Side-chain edits to a minibinder modelled against NusB

The target was the transcription antitermination protein NusB from Pseudomonadota: MTTFDDLIKDDFEANEFDAFPAEGSITGDSRTEARLLALQAIFQHIFVNQPLDKVRDEFLKYYVKQHKADKKILTTILDDVASNQERYEELVADNLNEKWTYDRLGLVEKSLLISAVSELSATTAPTKVVINEYINISKGYFNPKEVGFINGILDNLAKKIRV

The starting design was a minibinder of 90 residues: DDDDDDDEEEAEESAEIRAVIRKFMMEELLKELAKGPVGEDEEEPMFRRIFARVMERAYAALPASDPQRVYLQALSVAIDFMAAFRRLRR

Co-folded model of the target and the binder:
């Protein structure tokens, strides 16, 4: 019988997502890498209460070249979140299904959703591309039921944000 | 020779830092779990305690490493662990 400790070790090894590889891009797509960095910067901002403009400067200095990430996408998202975070959190909270409240979302889920809302709000990237990108990213972090939940939330948010 | 290998040396240093942090984070998580069940509203406070303890241990174990690199790797590892923990706790 496998203990919970063994399960978490096995799951971590089998599903590990390493956003900071030693030699560069994990995905080979600069736009996907920028979205991964945006998620992580937002996570860092919330988790340690570091101002997002400082986190942005740090990520631009240390991580964009290393990850071969699209600098414009990353900068656009982080600058936009810095100005709009409270509004985006409210927008996410208002579009959860009846079984969920914002407080029940994990911090990684919140960070992903805030980044996605910002990209839908602040850029002209095609809606289907943005949603698919964040769904693919979510598959690296969450189980299939949570991925389906995120997909539904993103569809609702896109309808409100993109006319 | 070392000058020519700056990018590779940086990558190797980051990987070494990350490995130490992953080890410490797993150890601290297991210590927390040994205290008993963790409620849904206690997961984030637990990981903040784990992160603080991991940072203390990592700085002591990696005194020659750039503290900023140690810090950033620890945050990246925290993302992985929090997502994995929640995935398994449903």
């Amino acid at each position: 019988m496998t203990t919970f400790d063994d399960l978490i070790k096995d799951d971590f090894e089998a599903n590990e997502f390493d956003a900071f590889p030693a030699e560069g891009s994990i995905t080979g797509d600069s736009r996907t890498e920028a979205r991964l960095l945006a998620l992580q910067a937002i996570f860092q901002h919330i988790f340690v209460n570091q101002p997002l403009d400082k986190v942005r400067d740090e990520f631009l200095k240390y991580y964009v070249k290393q990850h071969k990430a699209d600098k414009k996408i990353l900068t656009t998202i982080l600058d936009d979140v810095a100005s709009n975070q409270e509004r985006y959190e409210e927008l996410v909270a208002d579009n959860l299904n009846e079984k969920w409240t914002y407080d029940r979302l994990g911090l990684v889920e919140k960070s992903l959703l805030i980044s996605a809302v910002s990209e839908l709000s602040a850029t002209t990237a095609p809606t289907k591309v943005v949603i698919n990108e964040y769904i693919n990213i979510s598959k690296g972090y969450f189980n299939p039921k949570e991925v389906g939940f995120i997909n539904g939330i993103l569809d609702n948010l896109a309808k409100k944000i993109r006319v | 020779d070392d000058d020519d290998d700056d990018d590779e040396e940086e990558a190797e240093e980051s990987a070494e830092i990350r490995a130490v942090i992953r080890k410490f984070m797993m150890e601290e998580l297991l210590k927390e779990l040994a205290k008993g069940p963790v409620g849904e509203d206690e997961e984030e406070p637990m990981f903040r305690r784990i992160f603080a303890r991991v940072m203390e241990r990592a700085y002591a174990a990696l005194p020659a490493s750039d503290p900023q690199r140690v810090y950033l790797q620890a945050l990246s590892v925290a993302i992985d662990f929090m997502a994995a923990f929640r995935r398994l706790r449903r």

The site combined the target's N-terminal region (F4, I8, D11, F12), a helical stretch bearing Q40, F43 and F47, and a patch around V108 and Y141. The binder's third helix ran across these surfaces, while its first helix met the N-terminal region and its second lay near target F47. All structures were computed, and each outcome describes a predicted shift in binding rather than a measurement.

1. The first variant carried F85W, enlarging a third-helix phenylalanine that rested against target F4 and I8. It came out behind the starting design in the prediction. The tryptophan kept no steady contact with the target, which suggested that the larger ring fitted this hydrophobic patch poorly.

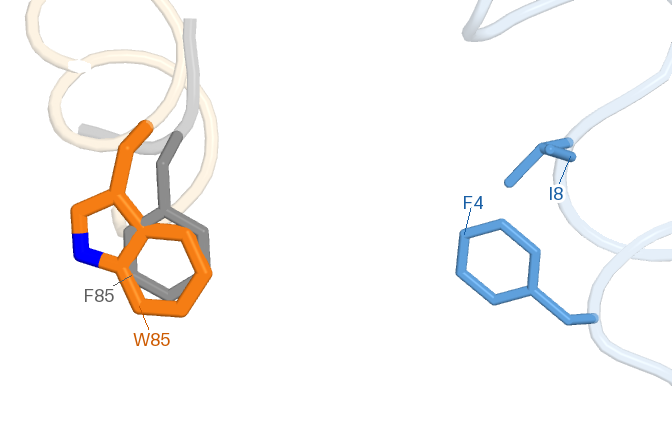
F85W beside target F4 and I8, with the old side chain in gray, the new one in orange and target residues in blue. Dashes in these pictures mark polar contacts in a single prediction; some don't hold up in repeat predictions, and the text doesn't count them.

2. F47D replaced the binder's own F47, a second-helix residue that only grazed target F47. The predicted loss was large. The binder could no longer be placed with confidence; the slight original contact hardly explained this, although a charge among aromatic rings may have disturbed the interface or the fold.

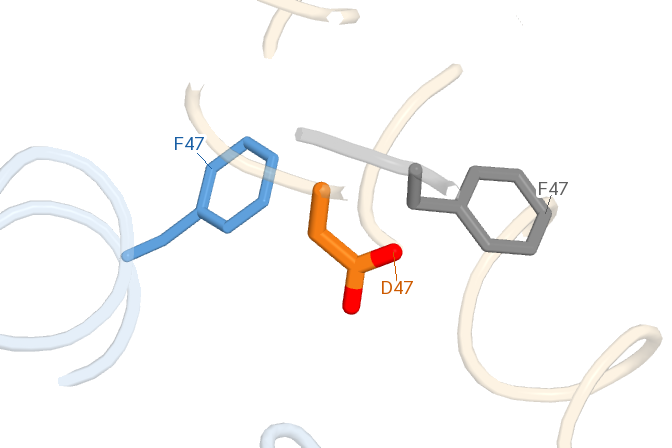
The binder edit F47D beside target F47.

3. In the first helix, R18L replaced an arginine that formed a salt bridge with target D18. By the model, the variant was less likely to bind. Leucine found no lasting partner, and new contacts elsewhere, with target K9 and F12, apparently did not repay the lost charge pair.

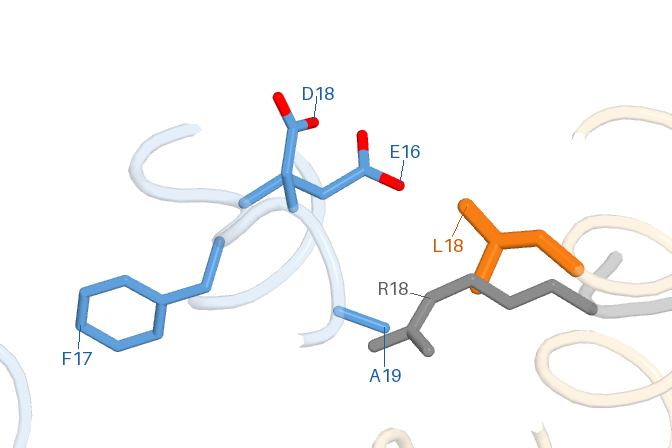
R18L with target E16, F17, D18 and A19.

4. A83S added a hydroxyl to a third-helix alanine lying against target Y141. The edit was expected to hurt considerably. Serine still touched Y141, so the contacts gave no explanation; one possibility was the cost of burying a polar group without a hydrogen-bond partner.

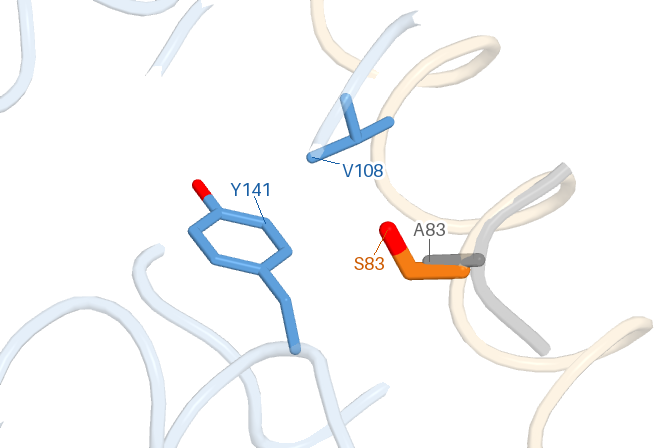
A83S with target V108 and Y141.

5. Near the end of the third helix, L88R replaced a leucine touching target F4, I8 and D11. This variant fell far behind in the prediction. Arginine formed salt bridges with target D11 and E16, but both it and binder F85 lost contact with F4, suggesting that hydrophobic packing mattered more here than charge pairing.

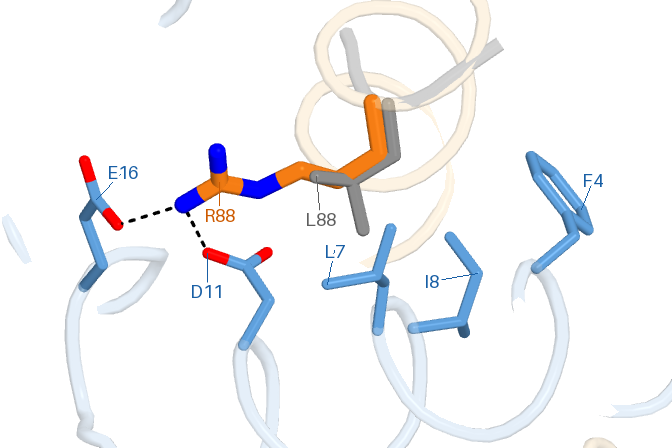
L88R with target F4, L7, I8, D11 and E16.

6. Early in the third helix, Q68M replaced a glutamine hydrogen-bonded to target E58. The result was a predicted gain, and the variant became the best design so far, on which the next edits were made. Methionine lay against target E58 and Y62, while binder R69, Y71 and L72 gained contacts with target Y62, Q50 and F59, respectively. A flexible nonpolar chain probably suited this aromatic edge better than an amide.

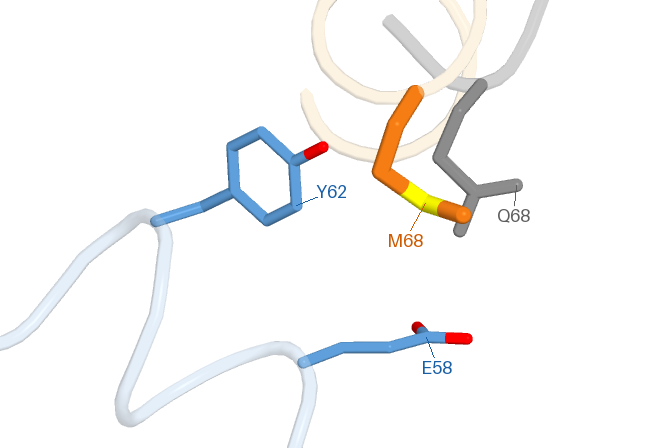
Q68M with target E58 and Y62.

7. R87Q altered a third-helix arginine that paired with target D11, hydrogen-bonded to the Y141 backbone and touched F142 and N143. Against the Q68M design, it gave a predicted loss. Glutamine kept F142 and hydrogen-bonded to N143, which seemingly could not replace the links to D11 and Y141.

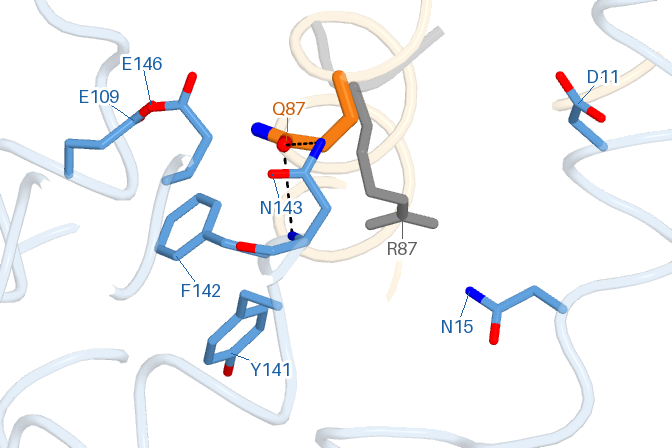
R87Q with target residues including D11, Y141, F142 and N143.

8. In the second helix, R48I replaced an arginine that lay against target F47 and hydrogen-bonded to its backbone. The model rated the variant much less likely to bind. No reliable binding arrangement emerged, perhaps because short, branched isoleucine offered neither the reach nor the hydrogen bond.

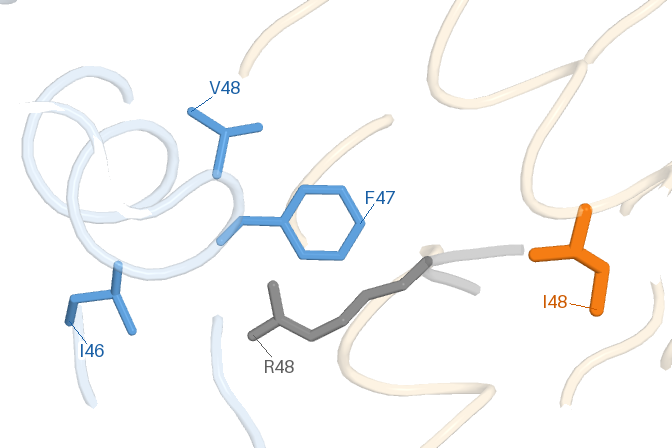
R48I superimposed on the earlier design's pose, with target I46, F47 and V48.

9. A84R lengthened a third-helix alanine that touched target F12. A large predicted loss followed. Arginine hydrogen-bonded to the backbone of target D11, F12 and N15, yet contacts with target E58, Y62 and Q50 disappeared at the helix's other end. Accommodating the long side chain may have shifted the binder.

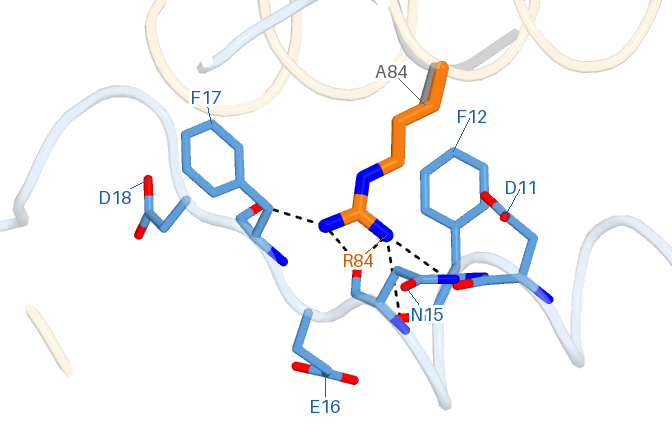
A84R with target residues including D11, F12, N15 and F17.

10. L75K replaced a leucine in the middle of the third helix, set against target Q44 and F47. The variant came out far behind in the prediction. Its position on the target was uncertain, plausibly because lysine brought an unpaired charge into a closely packed region.

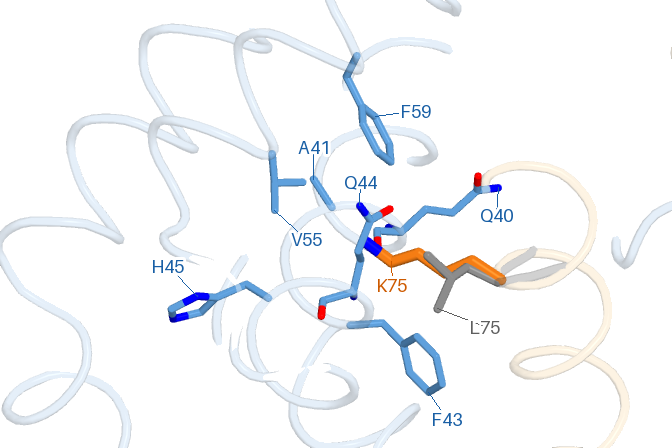
L75K superimposed on the earlier design's pose, with target residues including Q40, F43, Q44 and F59.

11. F81H exchanged a third-helix phenylalanine, in contact with target F12, for histidine. It was expected to hurt substantially. Histidine touched both F12 and F17 of the target, but distant contacts with K9, Y62 and Q50 were lost. The more polar ring may have supported the binder's packing less well.

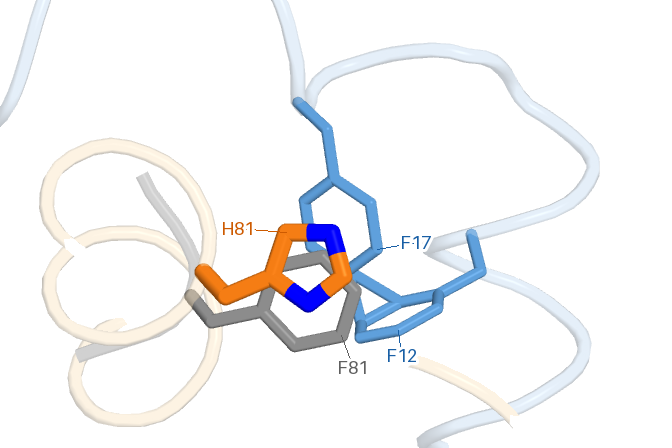
F81H with target F12 and F17.

12. S76A removed the hydroxyl from a third-helix serine that only brushed target Q40 and Y63. The prediction placed it behind the best design so far. Alanine met target F20, while binder L72 lost target F59. These changes gave no clear cause, though a hydroxyl may have better suited the polar neighbours.

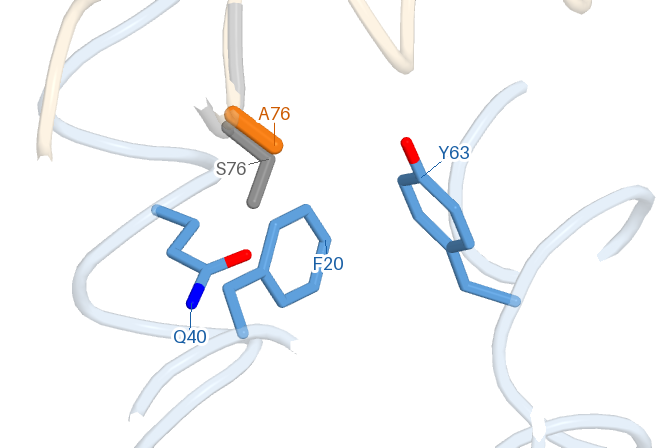
S76A with target F20, Q40 and Y63.

13. L88V shortened the binder leucine that, in the Q68M design, touched target I8 and D11. Binding became far less likely, by the model. Valine met target F4 and L7 instead, and contacts with K9, Y62 and Q50 vanished elsewhere. Hydrophobicity alone therefore seemed insufficient without leucine's length and shape.

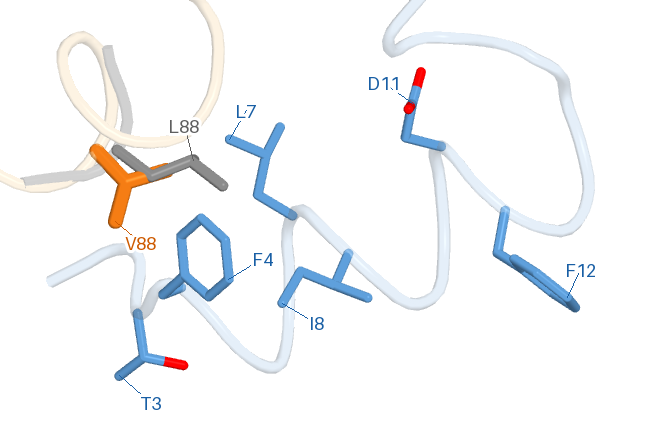
L88V with target residues including F4, L7, I8 and D11.

14. I79L moved the branch point of a third-helix side chain surrounded by target Q40, F43, V108 and Y141. The variant came out ahead in the prediction and, carrying Q68M as well, became the best design so far. Leucine kept the same neighbours, while the backbone of binder L75 gained a hydrogen bond to target Q40 and binder R18 reached target A22. The new shape probably let the helix settle more comfortably.

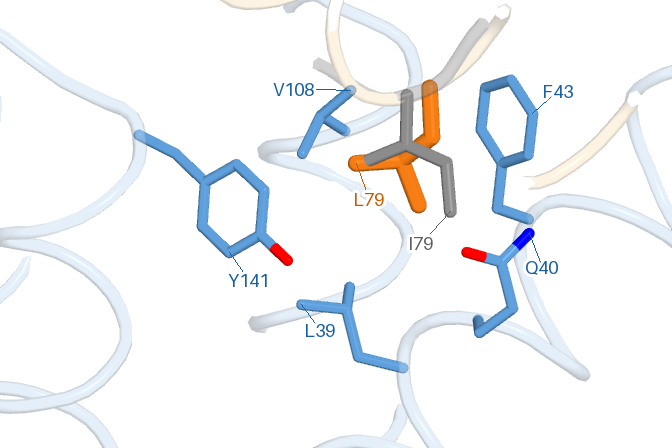
I79L with target L39, Q40, F43, V108 and Y141.

15. L88R was then made in this background, where the leucine contacted target F4, L7 and I8. The predicted loss was again large. This time no dependable complex was obtained, consistent with a long, charged side chain being unsuited to that nonpolar patch.

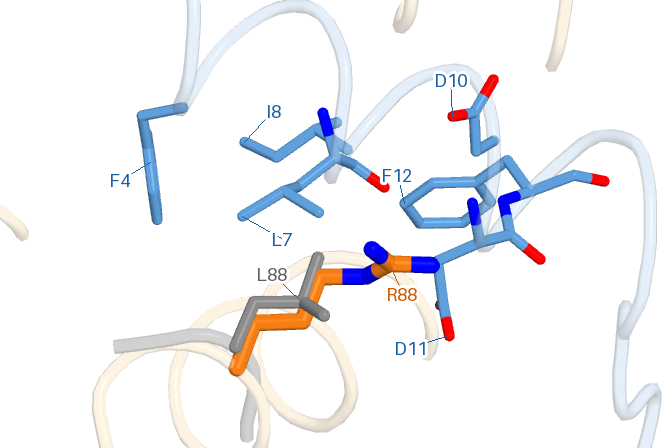
L88R superimposed on the earlier design's pose, with target residues including F4, L7, I8 and D11.

16. A83M enlarged the binder alanine that now touched target V108 and Y141. It finished far behind in the prediction. Methionine also reached target F142, but the first helix lost its contacts with target E23, and binder L75 lost its hydrogen bond to target Q40. Taken with A83S, this suggested a space suited to something both small and nonpolar.

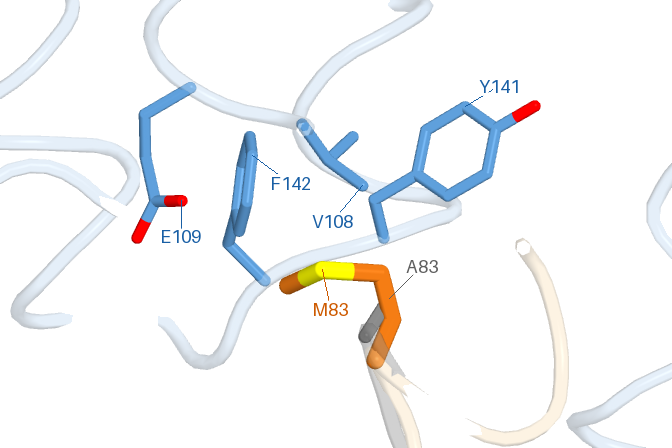
A83M with target V108, E109, Y141 and F142.

17. D7A removed a first-helix carboxylate that formed a salt bridge with target K65. Predicted binding was essentially unchanged, and the edit was not carried forward. Alanine made no persistent target contact, so the bridge probably contributed little, as is common for charge pairs exposed to water.

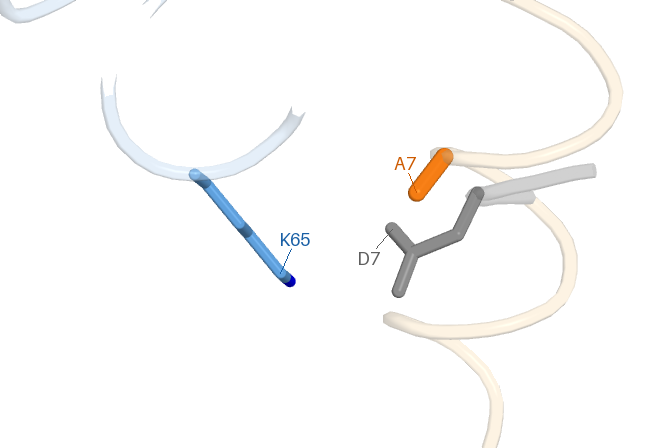
D7A with target K65.

The best design overall carried Q68M and I79L, and came out far ahead of the start in the prediction, with a confidently modelled interface: DDDDDDDEEEAEESAEIRAVIRKFMMEELLKELAKGPVGEDEEEPMFRRIFARVMERAYAALPASDPMRVYLQALSVALDFMAAFRRLRR

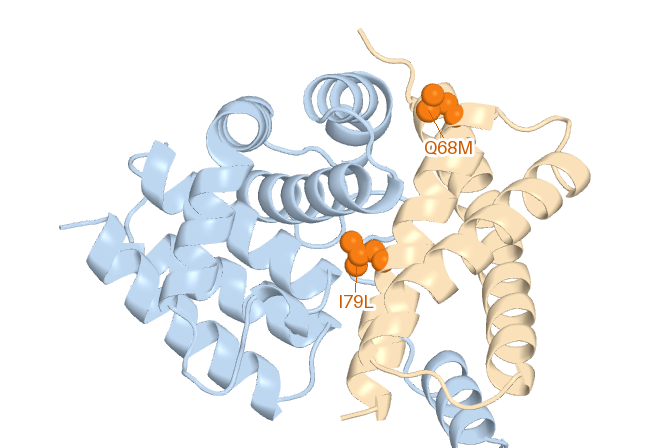
The final complex, with the target in pale blue, the binder in pale orange and the side chains changed by Q68M and I79L as orange spheres.

The predictions favored an interface carried mainly by closely fitting nonpolar side chains on the binder's third helix. They preferred methionine at 68 against target E58 and Y62, leucine at 75 against Q44 and F47, and leucine at 79 among F43, V108 and Y141. Alanine suited binder positions 83 and 84, and serine suited 76. Facing the target's N-terminal region, binder F81, F85 and L88 were preferred to every replacement tried, as was binder F47 in the second helix. Arginine was favored at binder positions 18, 48 and 87, where it engaged target D18, the F47 backbone and D11, respectively, whereas the salt bridge from binder D7 appeared dispensable.

The predictions disfavored added charge or polarity at binder positions 47, 75, 81, 83 and 88, extra bulk at 83, 84 and 85, and a shorter side chain at 88. New local contacts were no assurance of a predicted gain, particularly when contacts elsewhere along the interface were lost.